Designing a minibinder against bacterial 5-oxoprolinase subunit A

Target sequence: MIRLNCDAGESFGSWKMGLDEAIMPYVDMANFACGFHAGDPLIMDKSIQLALKHGVSIGAHPAYPDLVGFGRRSMACSLEEIEAMVIYQIGALQGFATAHNATLSYVKPHGGLYNDMMKNERIFEAVAKAVARVNPRLKLMILSMVDTSVHERIAKALGLELLYEVFADRAYDDAGLLVPRTQKGAVLHDVQQVLARLKLLQKEGVLETISGKKIALRADTLCVHGDNEEAVLLVETLRKSM

Starting binder sequence: SFDFASFAFAASSSGALSDESVARLLRAARNMRPGDLDELQRARVRFFLEEALEYLRANGGDPARIAEAERLIRYHA

All structures and binding outcomes described here are computed predictions, not measurements.

1. What happens with S12T, at the end of the binder's first helix, and G15D, in the loop that follows? Predicted binding is about the same, so the starting design remains the template, the best design so far. Where Ser12 makes a backbone hydrogen bond to target Arg72, Thr12 rests against target Met17 and Phe70 and bonds to Asp227. Asp15 keeps glycine's backbone bond to target Arg181. Losses elsewhere, including binder Ser14's bond to target His225, may offset the new contacts.

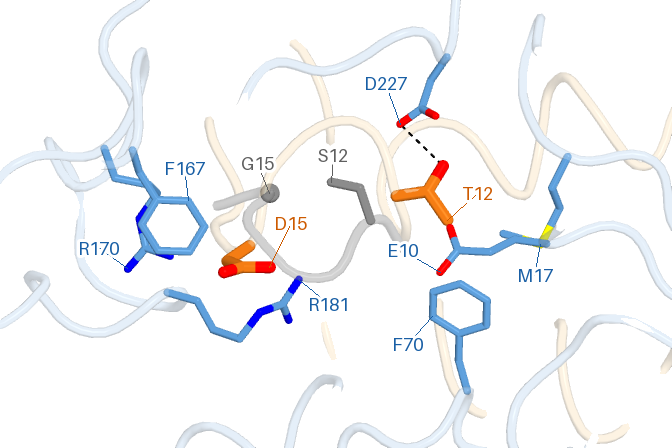
S12T and G15D near target Met17, Phe70, Arg181 and Asp227, with old side chains gray, new ones orange and target residues blue. Here and below, any dashes link polar atoms that lie close in one sampled model; only those that persist from model to model count as bonds in the text.

2. How do the loop replacements S13L and A16V fare? The variant underperforms in silico and is set aside. In the template, Ser13 hydrogen-bonds to target Asp7, and Ala16 nestles among target Arg170, Arg181, Ala186 and Val187. The variant cannot be placed reliably on the target. Leucine lacks serine's hydroxyl and valine may crowd a small space, so either could be responsible.

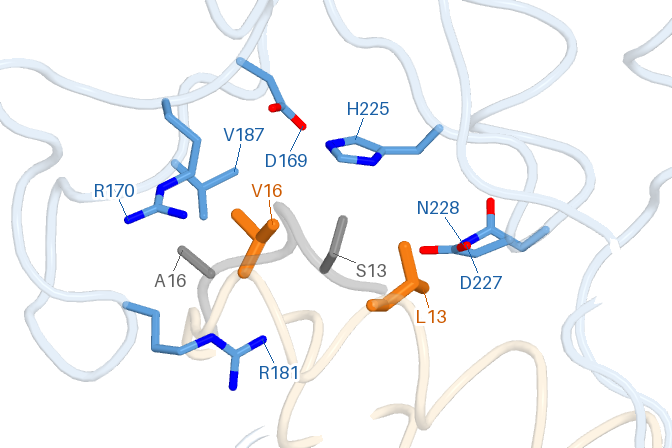
S13L and A16V laid onto the template's pose, near target Arg170, Arg181, Val187 and His225.

3. What comes of A5D and F9N in the first helix? Predicted binding hardly changes, and the template stays. Binder position 5 only grazes the target with either side chain. Phe9 lies against target Asp227, whereas Asn9 just brushes it and Asn228, which suggests that the ring's contact with an acidic residue is dispensable.

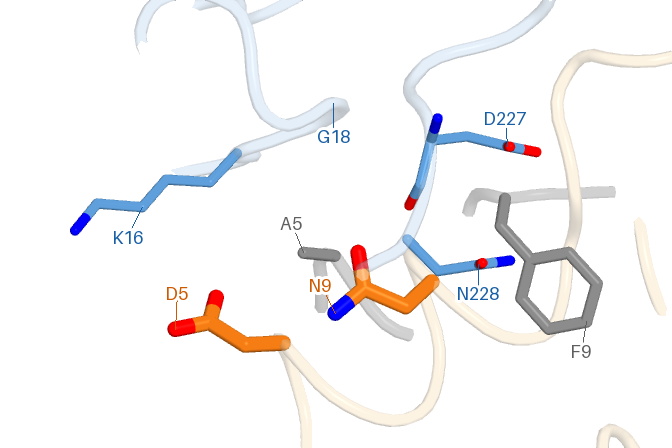
A5D and F9N beside target Lys16, Gly18, Asp227 and Asn228.

4. Does the loop replacement S14Q make a difference? The variant is about level with the template in silico and is not kept. Binder Ser14 touches target Phe167 and hydrogen-bonds to His225, while the longer glutamine only skims target Asp169 and Asp227. The serine's contacts appear inessential, though a new contact between binder Arg44 and target Val68 may compensate.

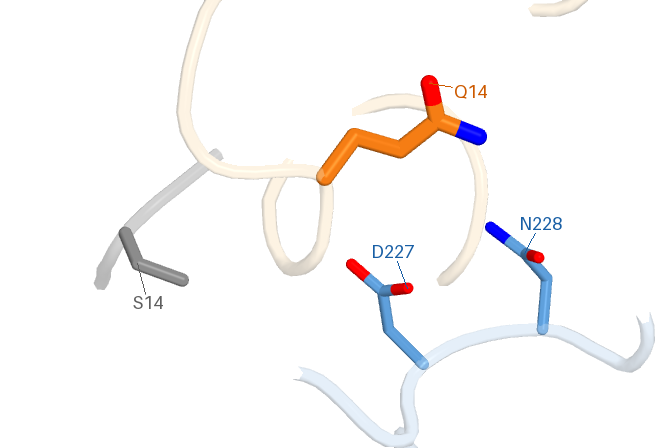
S14Q near target Asp227 and Asn228, with the old binder laid onto the new pose.

5. What does A5E do in the first helix? It leaves predicted binding essentially unchanged, and the template stands. Glutamate reaches far enough to lie against target Lys16, which alanine scarcely meets. The charges are complementary, but no salt bridge appears, and the contact may be too peripheral to matter.

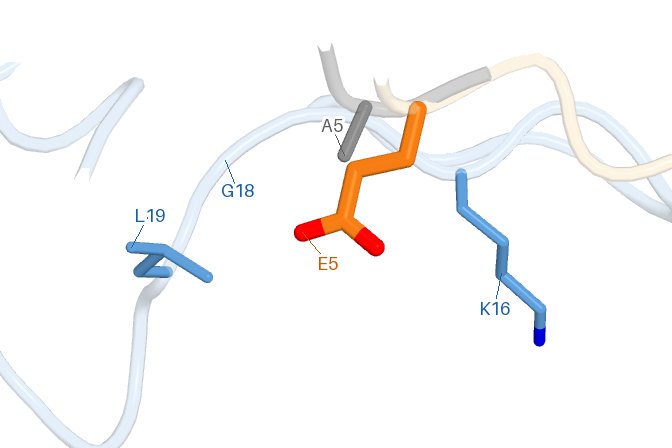
A5E beside target Lys16, Gly18 and Leu19.

6. What if G15D in the loop is paired with Q41D in the third helix? The pair is predicted to improve binding, and this variant becomes the template. Asp15 retains the backbone bond to target Arg181 and adds contact with His225, despite sitting near the like charge of target Asp7. Asp41 gives up glutamine's hydrogen bond to target Ser14 and most of its contact with Trp15. Binder Phe9 also shifts from target Asp227 to Leu19. These mixed changes do not clearly explain the gain, and neither replacement is tested alone.

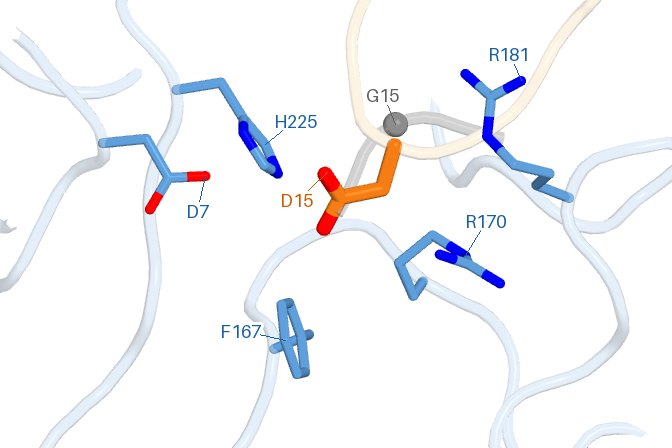
G15D among target Asp7, Phe167, Arg170, Arg181 and His225.

7. How does F9Q in the first helix compare? It outperforms the template in silico and is carried forward. Phe9 leans on target Leu19, whereas Gln9 makes only glancing contact with target Lys16 and Asp227. Added packing therefore does not explain the gain. A polar amide may suit these charged neighbors better than an aromatic ring, but the shorter Asn9 brings no gain alongside A5D in the starting design, so length or context may also count.

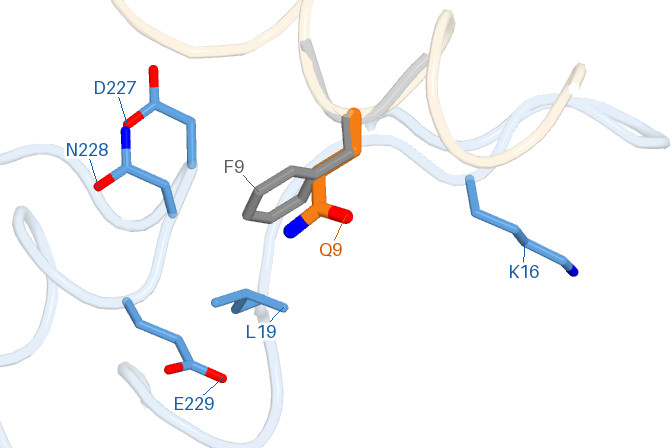
F9Q near target Lys16, Leu19, Asp227 and Asn228.

8. What follows from S12T in the first helix with R44Q in the third? The pair is predicted to impair binding and is dropped. Thr12 touches target Met17 just as serine does in this template. Gln44 preserves arginine's packing against target Trp15 and Val68 and bonds to the Leu67 backbone, while binder Ser14 loses a backbone bond to target Arg181. Since S12T is tolerated in the first variant, the loss of arginine's reach or charge is the likelier cause, though unproven.

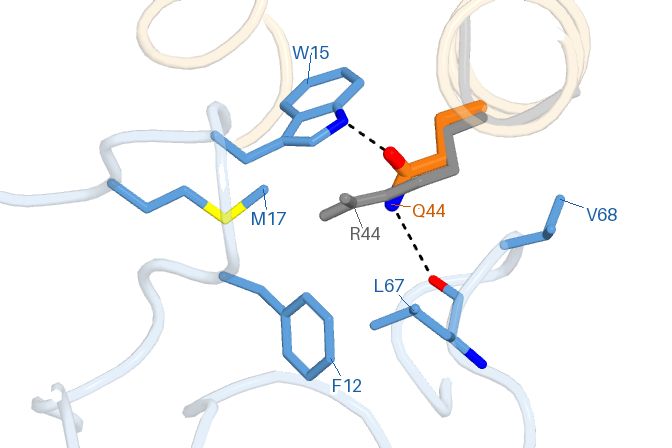
R44Q beside target Trp15, Leu67 and Val68.

9. What is the effect of D19W in the second helix with R44V in the third? The variant underperforms by a wide margin in silico, so the template is unchanged. Binder Asp19 forms a salt bridge with target Lys184, which tryptophan cannot reproduce. Valine is probably too short to span target Trp15 and Val68 as Arg44 does. With no dependable model of the new complex, both explanations are inferences.

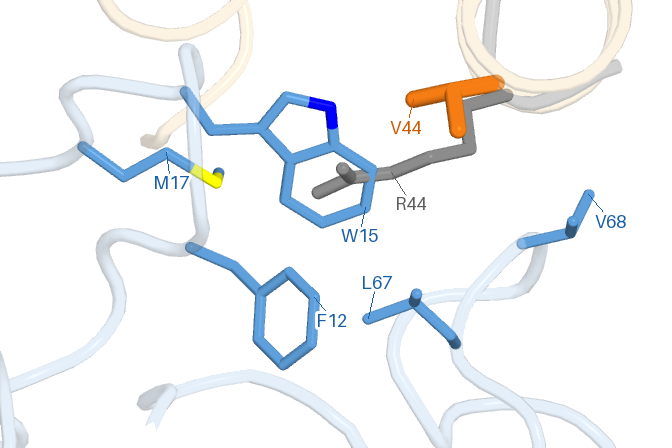
R44V with target Phe12, Trp15, Met17, Leu67 and Val68.

10. And if R44V is combined with L17V in the loop? This pair is predicted to impair binding severely and is discarded. No trustworthy bound arrangement emerges. Binder Leu17 bonds to target Arg181 backbone to backbone, which valine could in principle also do. Suspicion thus falls on the replacement shared with the previous variant, R44V, although a branched valine might also distort the loop.

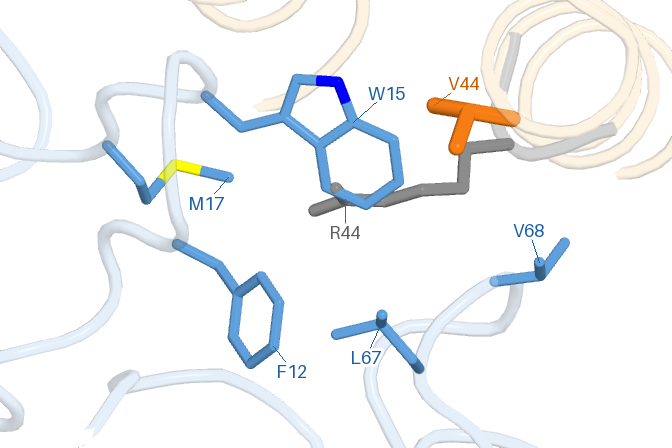
R44V near target Trp15, Met17, Leu67 and Val68.

11. How does the design respond to A8M in the first helix and L17Y in the loop? It underperforms in silico, and neither replacement is kept. Met8 holds alanine's contact with target Trp15 and adds Met17. Tyr17 keeps the backbone bond and lays its side chain against target Arg181 and Thr182. However, binder Phe4, Phe7 and Ser14 lose their respective contacts with target Ser14, Trp15 and Arg181. The added bulk may win local packing by displacing its neighbors.

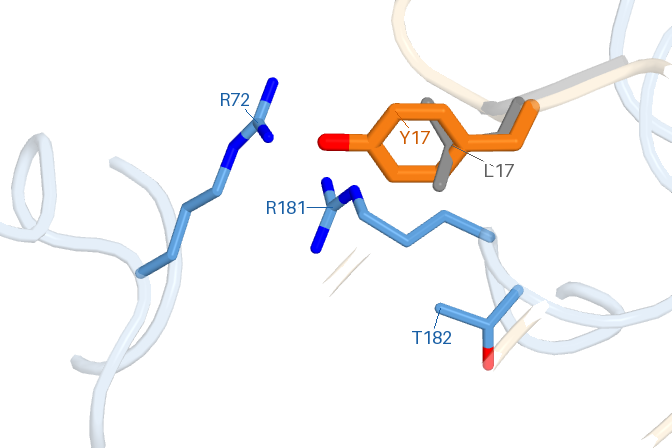
L17Y beside target Arg72, Arg181 and Thr182.

12. What do D41I and E51R do in the third helix? They are predicted to impair binding greatly, and the template stays. In the template, Asp41 now hydrogen-bonds to target Trp15, and Glu51 forms salt bridges with target Arg72 and Arg181. Isoleucine's side chain cannot make that hydrogen bond, and Arg51 would face positive charges. Repulsion is a plausible cause, but the variant's placement is uncertain and the two effects cannot be separated.

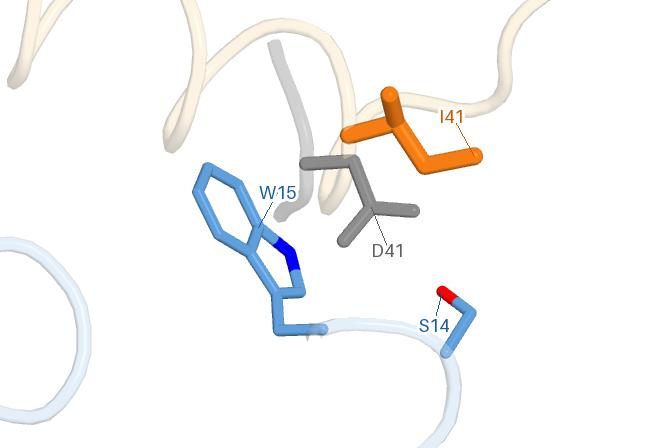
D41I laid onto the template's pose, beside target Ser14 and Trp15.

13. Where do R44Q and N59D, both in the third helix, leave the design? The variant underperforms in silico and is not adopted. Gln44 keeps contact with target Trp15 and Val68 and hydrogen-bonds to Trp15 and the Leu67 backbone. Asp59 still touches target Lys184 but loses asparagine's bonds to the backbone of target Thr182 and Lys184, probably because a carboxylate has no hydrogen to donate. Either replacement may contribute.

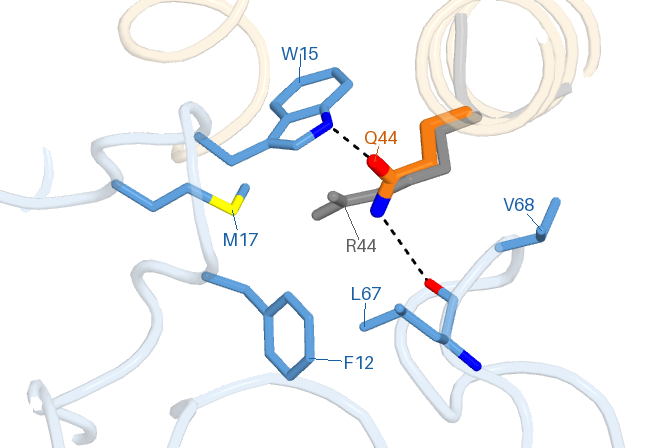
R44Q among target Phe12, Trp15, Met17, Leu67 and Val68.

14. What about A5D in the first helix with A58K in the third? This variant outperforms the template in silico and takes its place. Asp5 brushes target Ser14 and Lys16, where alanine has no consistent contact, and Lys58, like alanine, only grazes target Thr182. Elsewhere, binder Arg44 gains a bond to the backbone of target His37, while binder Leu40 leaves target Leu67. Attraction to target Lys16 could help, but acidic residues at binder position 5 bring no gain in earlier variants, so the cause remains unclear.

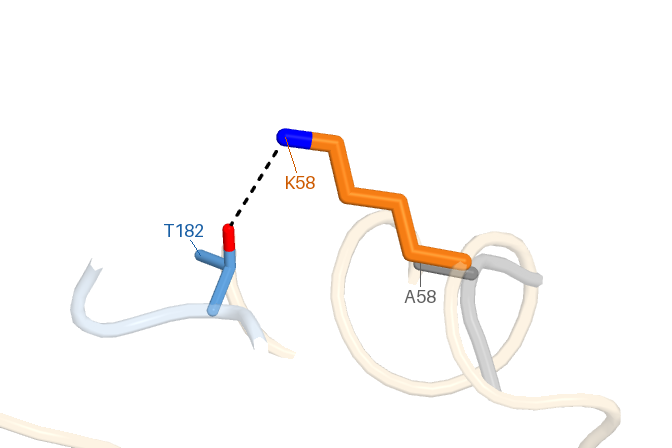
A58K near target Thr182.

15. What results from R24H in the second helix and R44L in the third? The pair is predicted to impair binding sharply and is rejected. The variant has no reliable position on the target. In the template, Arg24 hardly reaches target Asn228, whereas Arg44 lies across target Trp15 and Val68 and bonds to the backbone of His37 and Leu67. Leucine offers a hydrophobic surface but no side-chain hydrogen bonds, making R44L the likelier cause.

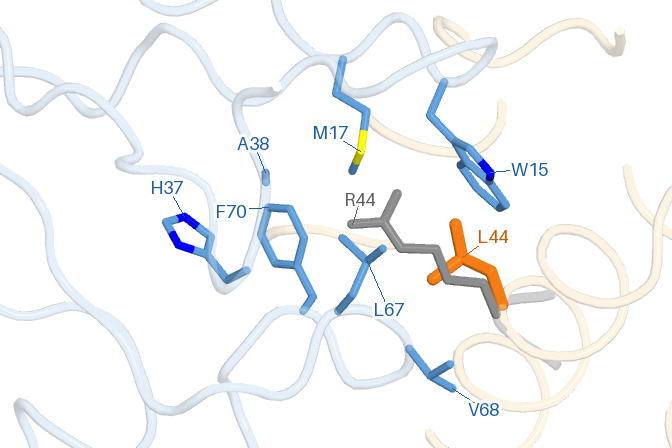
R44L laid onto the template's pose, near target Trp15, His37, Leu67 and Val68.

The best design overall is variant 14, which carries A5D, F9Q, G15D, Q41D and A58K and far outperforms the starting design in silico.

Final binder sequence: SFDFDSFAQAASSSDALSDESVARLLRAARNMRPGDLDELDRARVRFFLEEALEYLRKNGGDPARIAEAERLIRYHA

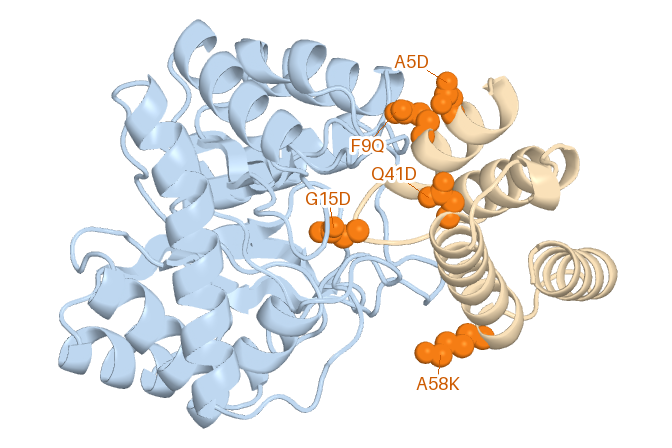
The final complex, with the target pale blue, the binder pale orange and side chains that differ from the start as orange spheres.

Against this target, the predictions favor a binder that surrounds target Trp15 with hydrophobic side chains, here Phe4, Phe7, Ala8, Val45 and Phe48, and sets an aromatic Phe47 against target Val68, Gly69, Arg72 and Arg73. They favor arginine at binder position 44, where it both packs and donates hydrogen bonds. Every variant with glutamine, valine or leucine there underperforms, the hydrophobic ones most, though each also carries a second replacement.

Along the target's Arg181 to Lys184 stretch, the favored binder supplies acidic Glu51 and Asp19 for salt bridges, an Asn59 amide for bonds to the target backbone, and a loop whose own backbone bonds to Arg181. Polar glutamine at binder position 9 is the only replacement shown to help on its own. Asp15 with Asp41, and Asp5 with Lys58, are supported only as pairs. Also on the evidence of paired replacements, the predictions argue against added bulk at binder positions 8, 13, 16 and 17, and against removing or reversing the negative charges that face the target's basic residues.